Designing a nanobody against a Leptospiraceae NUDIX hydrolase

This site on a NUDIX hydrolase from a Leptospiraceae bacterium mixed acidic, basic and nonpolar groups across strands and loops. Covering nonpolar surface is usually favorable, but stripping water from a charged group is costly unless it finds a new partner, and a binder had to balance the two.

Target sequence: MAPGFFQITLKVFLVNADRDLLVLRDAKQQCGDLPGGRLDPGEIYQPFTRSIERELREELGTRWKYRLIDTQQPCFVFPHFIQESDSEALGLAFRAEYLSGDLTLSDEHDRMEWVSLSDYDPRGYFPAYLVDAVLEFQKSYASGLRNGYEAD

Starting nanobody: QVQLVESGGGLVQTGDSLRLSCAASGRTSNINFMGWFRQAPGKERELVAAISWFDGYPYYADFAKGRFTISRDNAKNMLYLRMSSLKPEDTAVYYCAATDSFNIKSLSRGKSYWGQGTQVTVSS

The predicted pose of the binder on its target:
Amino acid sequence: MAPGFFQITLKVFLVNADRDLLVLRDAKQQCGDLPGGRLDPGEIYQPFTRSIERELREELGTRWKYRLIDTQQPCFVFPHFIQESDSEALGLAFRAEYLSGDLTLSDEHDRMEWVSLSDYDPRGYFPAYLVDAVLEFQKSYASGLRNGYEAD
Amino acid sequence: QVQLVESGGGLVQTGDSLRLSCAASGRTSNINFMGWFRQAPGKERELVAAISWFDGYPYYADFAKGRFTISRDNAKNMLYLRMSSLKPEDTAVYYCAATDSFNIKSLSRGKSYWGQGTQVTVSS
């Protein structure tokens, strides 16, 4: 049995001080998306933070400030099927904090919105594989809150 | 701007069925969610049901589950609510709403478009 071929895709869960998640609209598919994308050739030989920074610069511009959180490993991983290329990818979830500045969308996305993590429902907007990833992030984020000051 | 016009309300008896319609017009290309709300005299407006405009995923208030069905026809820009097993407590003005937000909660809280309402009265 031969090994499978899988692409690697990075998705960034960008959260602001009000605990809102940045959600994008894919300009082509008109569905929910997150900042990020597939690794370029050769990027597996460098820290993922470089690829994350490239994606954030390309998709959200350079006139803003953020902080990547816990970049030594992804928060979690998730399966991703890429319909346009009929291919499988492993999704890596990373967290970032929005600090300040102006976000400027690329041609890949035509809208953005900050949605409250505590009461956002990703169903009905995101593609199925991203629904599961957003739900996992919400659960992970709530567990962190429960383990911090407000948790018992 | 988006304009919403409800129709199909009326006077019915307990146990009857009724179908409400909402026609959407104007700049409808950015609508992400549509829904039905109702308001009885002296009460706050409450969600009845909502639907994703992309994939038709439905949301129901607890009192509507099993009795009401929300649906859409994207080609005609129509939203529907089929109400069955109607009770006197379902008497209210029913409003159609739409939002271009990615968050369904914006139907009730954010910038949303509203129709003028259609009266449903359920007699004993």

All structures and outcomes here came from computation, and none was checked by experiment. Each variant was made from, and compared with, the parent sequence, meaning the best design up to that point. Numbering is sequential along each chain rather than by an antibody scheme, and CDR1, CDR2 and CDR3 are the nanobody's binding loops.

1. S52L in CDR2 and F102Y in CDR3 together lowered computed binding. Neither the starting nanobody nor this variant settled into a reliable pose, so contacts could not explain the result.

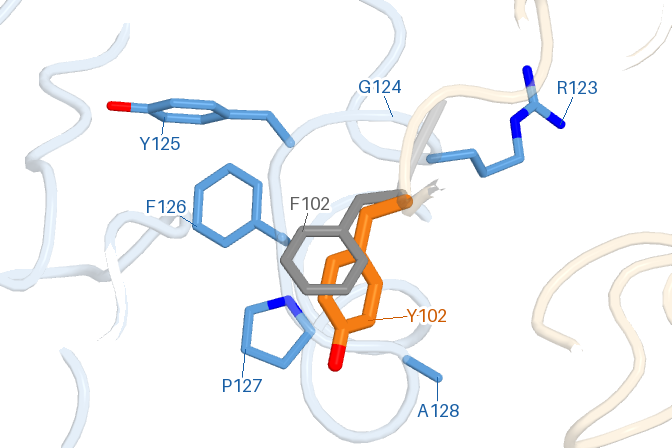
F102Y near target Arg123 to Ala128, with the old binder overlaid on the new pose, the old side chain gray, the new one orange and the target's residues blue. Throughout, dashed lines are the polar contacts of just the one model drawn; some don't hold up in repeat predictions, and the text doesn't count them.

2. F54S in CDR2 also ranked worse. It traded an aromatic ring for a small hydroxyl-bearing side chain, but the pose remained too uncertain to say what had been lost.

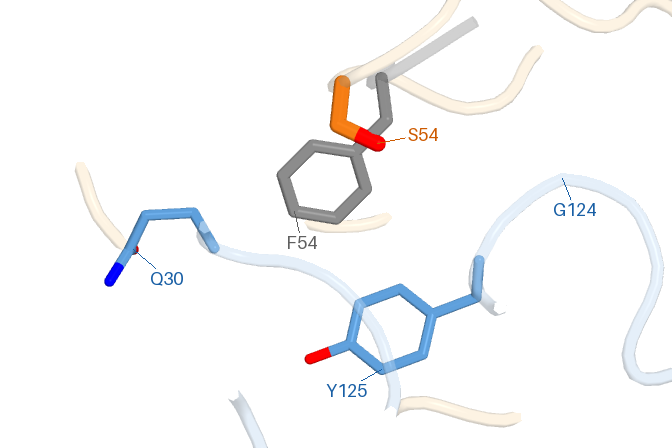
F54S with target Gln30, Gly124 and Tyr125.

3. F102L in CDR3 was predicted to bind better and became the parent sequence. A credible pose now appeared, with Leu102 nestled against the target's Val23, Leu24, Arg25, Arg111, Met112, Glu113 and Tyr125, and its backbone hydrogen-bonded to Glu113 and Tyr120. Even charged side chains have nonpolar stems, which probably made this patch hospitable to leucine.

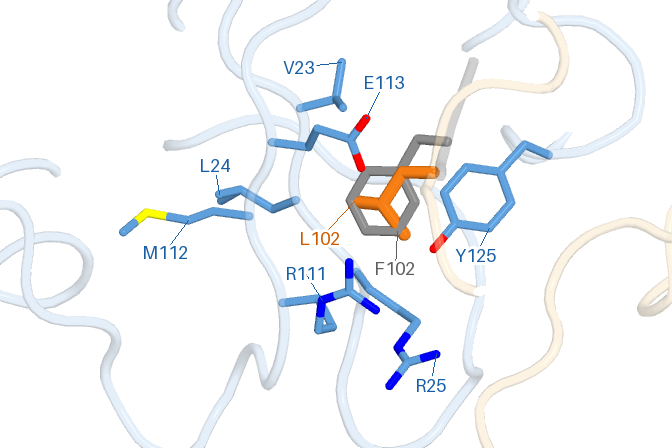
F102L among target Val23, Arg25, Glu113 and Tyr125.

4. With N32I in CDR1 and K105W in CDR3, computed binding rose sharply, and both edits were carried forward. Ile32 gave up asparagine's hydrogen bond to target Arg25 but still lay against Tyr125. Lys105 had only grazed target Asp119, whereas Trp105 rested on it and hydrogen-bonded to its backbone. The binder's Tyr59 also gained contact with target Asp121, while its Phe33 left Tyr125. Tryptophan's broad ring and hydrogen-bond donor plausibly suited this loop, but neither edit was tested alone.

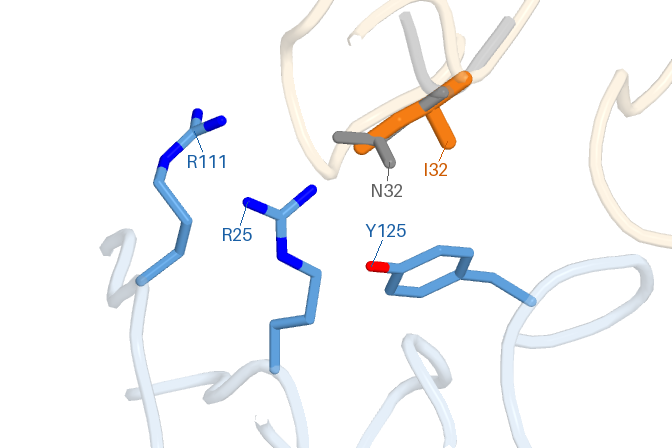
N32I with target Arg25, Arg111 and Tyr125.

5. N103M in CDR3 was expected to be a far weaker binder. Asn103 had fitted against target Val115 and Tyr120, and with methionine the pose became unreliable. The longer side chain may not have fitted beside the binder's Leu102.

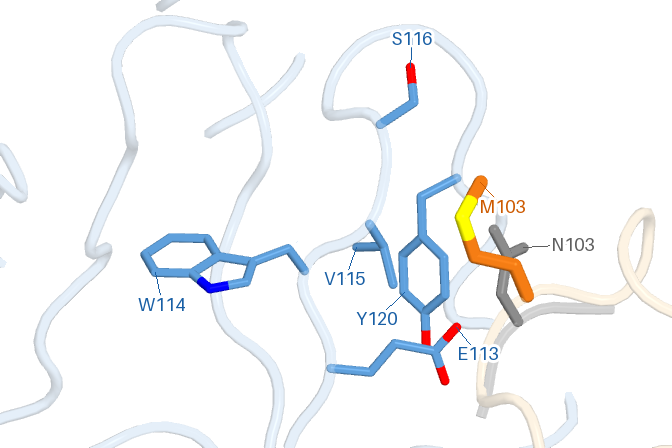
N103M near target Glu113, Val115 and Tyr120.

6. F33M in CDR1 with S52R in CDR2 ranked much worse. Met33 lost phenylalanine's faint contact with target Tyr125. Arg52 kept serine's hydrogen bond to the backbone of target Gly124, but not its close fit. The binder's Phe54 came away from Cys31 and Tyr125, and its Asp55 from Gly124, despite new contacts through its Ile104 and Trp105. Bulky arginine may have displaced CDR2, though the edits' effects could not be separated.

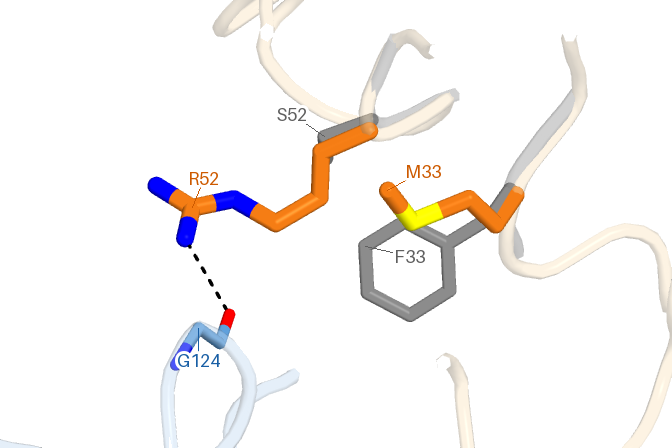
S52R and F33M near target Gly124, with the old binder overlaid on the new pose.

7. Y59H in CDR2 left computed binding about the same, and the parent sequence was retained. Tyr59 had leaned on target Asp121 and hydrogen-bonded to the backbone of Arg123. His59 instead hydrogen-bonded to Asp121, apparently an even exchange.

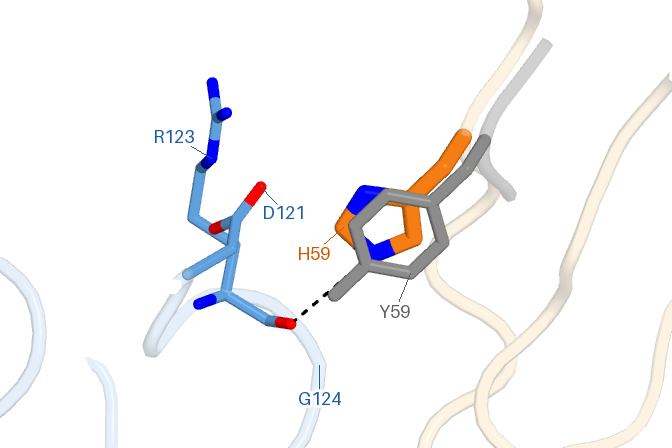
Y59H with target Asp121, Arg123 and Gly124.

8. L102F, restoring the original CDR3 residue, was predicted to bind more weakly. Phe102 kept leucine's contacts, including both backbone hydrogen bonds, and added target Arg25 and Met112. The contacts therefore did not explain the decline: touching more residues did not guarantee a better design.

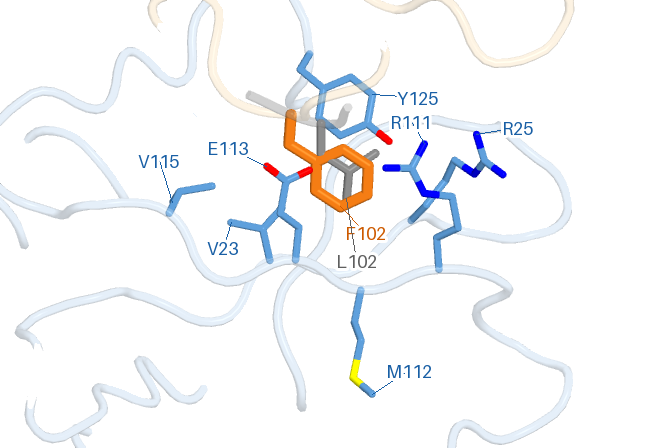
L102F among target Val23, Arg25, Met112, Glu113 and Tyr125.

9. Computed binding fell steeply with F54H in CDR2 and L102V in CDR3. Phe54 had covered target Cys31 and Tyr125, but the more polar histidine held no lasting contact. The shorter Val102 lost target Leu24, Arg111 and the backbone hydrogen bond to Tyr120. Both edits reduced nonpolar contact, and either could have driven the loss.

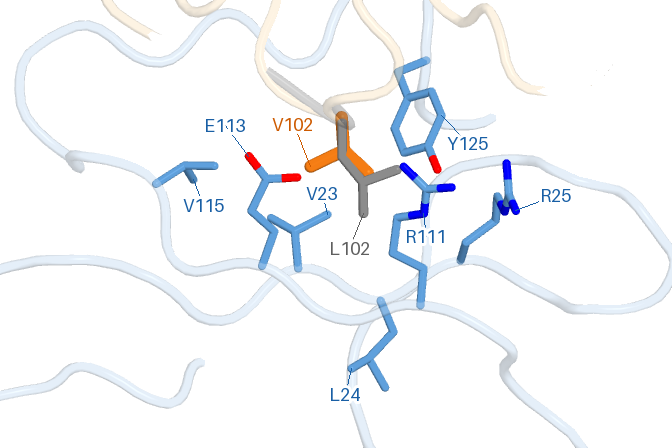
L102V among target Val23, Leu24, Arg111, Glu113 and Tyr125.

10. S101G and L102F, adjacent in CDR3, ranked worse. Gly101 lacked the hydroxyl group of serine and lost its hydrogen bond to target Glu113. Phe102 added contact with target Met112 but lost the hydrogen bond to Tyr120, and the binder's Asn103 slipped off Val115. Since L102F alone had already lowered the ranking, glycine's share was unclear.

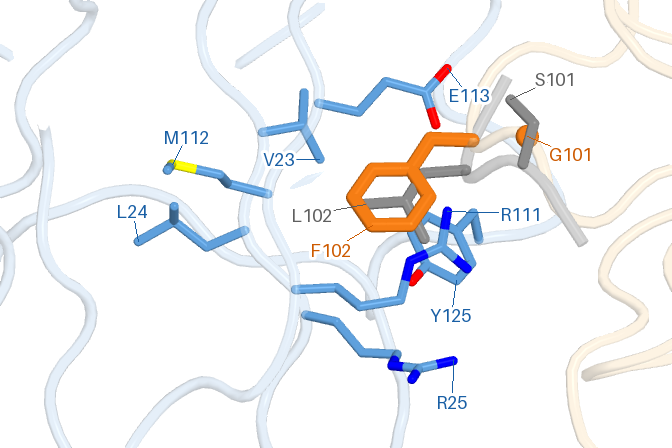
L102F and S101G near target Arg111, Met112, Glu113 and Tyr125.

11. D55N in CDR2 was predicted to bind more tightly and joined the parent sequence. Asn55 stayed against target Gly124, as aspartate had, and added a hydrogen bond to the backbone of Arg123, although the binder's Tyr57 lost contact with Gly124. An amide can donate a hydrogen bond to a backbone carbonyl whereas a carboxylate cannot, a likely reason for the gain.

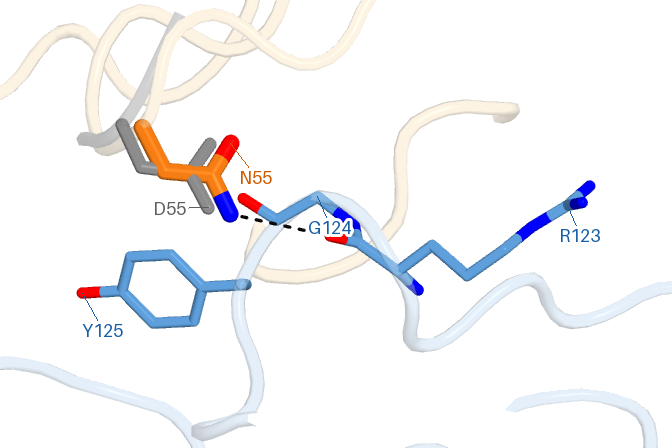
D55N with target Arg123, Gly124 and Tyr125.

12. Y59D in CDR2 was predicted to bind worse. In this parent sequence, Tyr59 lay on target Asp121 and hydrogen-bonded to the backbone of Gly124. Aspartate lost both interactions and put a negative charge beside Asp121. Repulsion would explain why it fared poorly where histidine had been tolerated.

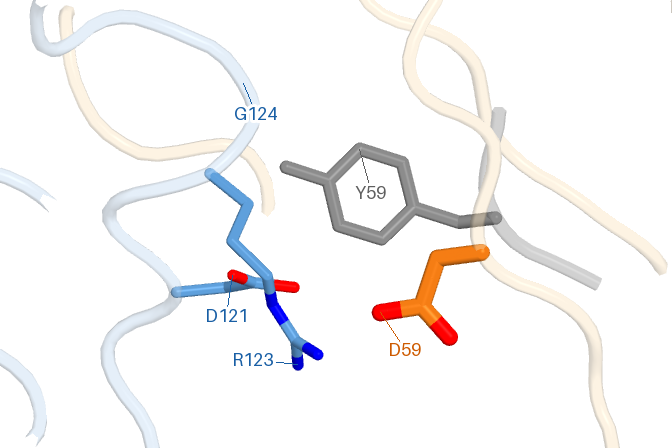
Y59D with target Asp121, Arg123 and Gly124.

13. D100E in CDR3 made no appreciable difference to the ranking and was not kept. Both residues hydrogen-bonded to target Arg111 through their own backbone, so side-chain length presumably mattered little.

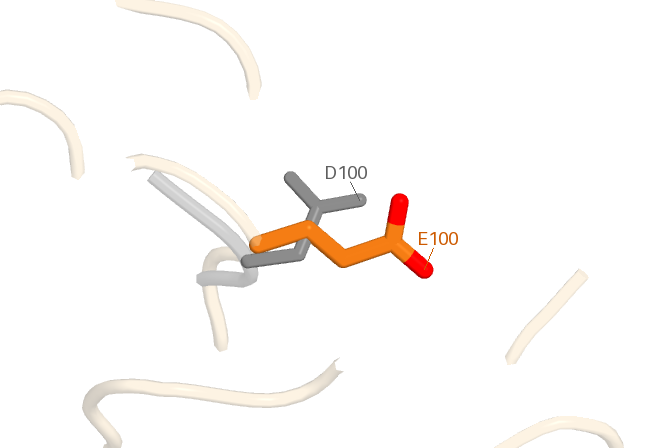
D100E, with no target residue close enough to be drawn.

14. F33V in CDR1 plus S106K in CDR3 gave a much weaker predicted binder. Phe33 had rested on target Gly124, where valine made no stable contact. Lys106 formed a salt bridge with target Glu113, which serine had merely brushed. The binder's Phe54 gained target Gln30 and its Tyr57 regained Gly124, while its Leu102 lost Arg25. The salt bridge did not rescue the pair, though its own effect was unknown.

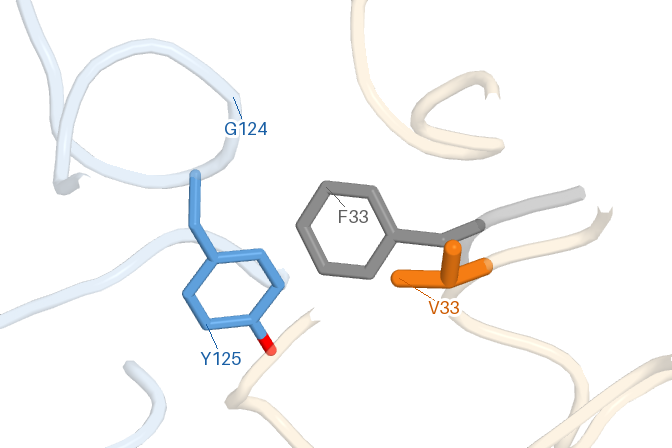
F33V near target Gly124 and Tyr125.

15. L102F in CDR3, now alongside Asn55, ranked about level with the parent sequence, so leucine stayed. Phenylalanine kept both backbone hydrogen bonds and added target Leu24, Arg111 and Met112. Again the wider contact brought no gain, and leucine's advantage seemed to depend on the rest of the binder.

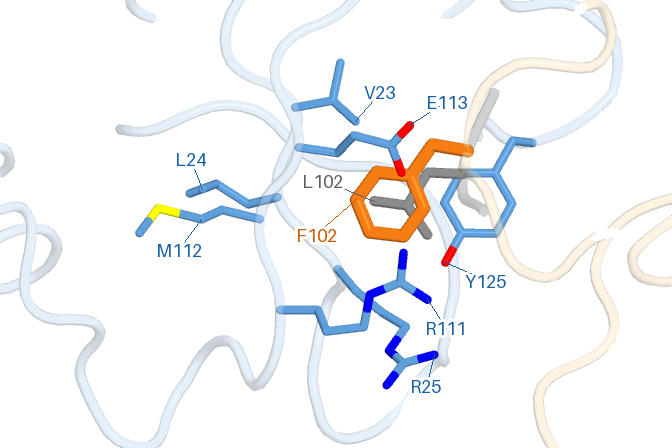
L102F among target Val23, Leu24, Arg111, Met112 and Tyr125.

16. Y57D in CDR2 sent computed binding far down. Tyr57 had both lain against target Arg123 and hydrogen-bonded to it, while aspartate held no persistent contact. Although opposite in charge to arginine, it was probably too short to replace the ring.

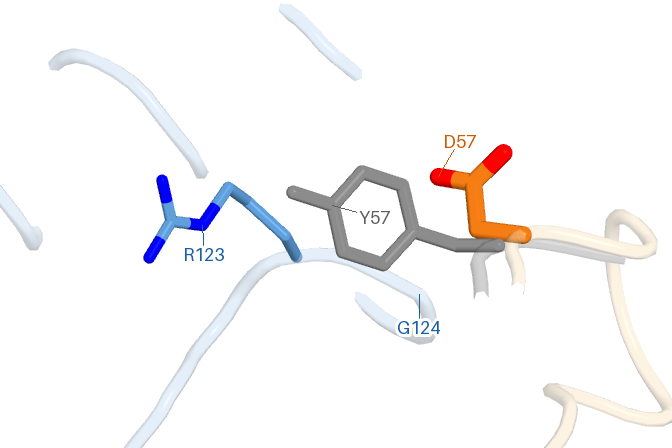
Y57D with target Arg123 and Gly124.

17. F33N in CDR1 ranked worse. Phenylalanine's contact with target Gly124 disappeared, although the binder's Asn55 gained a hydrogen bond to that glycine's backbone. This single edit suggested that the ring itself was useful, consistent with the paired losses involving methionine and valine here.

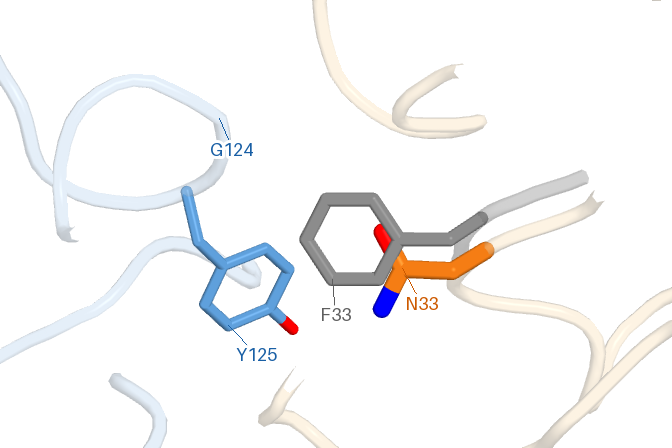
F33N near target Gly124 and Tyr125.

The best design overall was variant 11, carrying N32I, D55N, F102L and K105W. It ranked far better than the starting nanobody, and its interface was predicted with confidence.

Final nanobody: QVQLVESGGGLVQTGDSLRLSCAASGRTSNIIFMGWFRQAPGKERELVAAISWFNGYPYYADFAKGRFTISRDNAKNMLYLRMSSLKPEDTAVYYCAATDSLNIWSLSRGKSYWGQGTQVTVSS

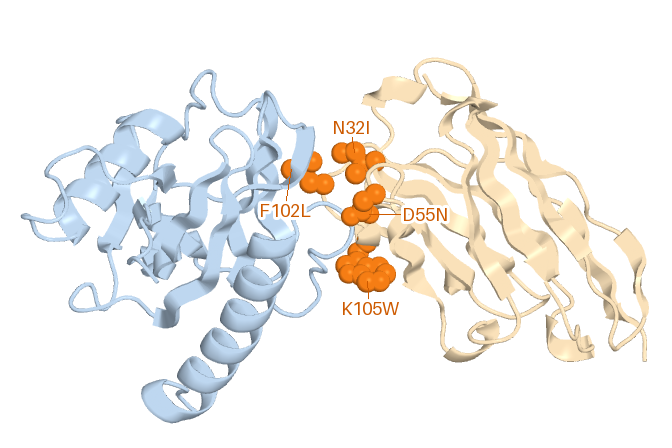
The whole final complex, with the target pale blue, the binder pale orange and the side chains that differ from the start as orange spheres.

The predictions favored a binder that gripped two neighboring regions. At the target's strands, CDR3 placed Leu102 against Val23, Arg25, Glu113 and the nearby loop residue Tyr125, with backbone hydrogen bonds to Glu113 and Tyr120. Leucine was the most dependable choice, as phenylalanine at best matched it. Beside it, the binder's Ser101 hydrogen-bonded to target Glu113, its compact Asn103 fitted against Val115 and Tyr120, and position 100 accepted either acidic residue.

Along the target loop from Asp119 to Tyr125, the predictions favored rings and neutral hydrogen-bond donors: binder Phe33 on Gly124, Tyr57 on Arg123, Tyr59 or histidine at Asp121, and Asn55 at the Arg123 backbone. Binder Ile32 on Tyr125 and Trp105 on Asp119 were favored as a pair. Small Ser52 at Gly124 and Phe54 on Cys31 and Tyr125 also belonged to the interface, with less direct support. The predictions argued against aspartate at binder positions 55, 57 and 59, methionine at 103, and removing the ring at 33.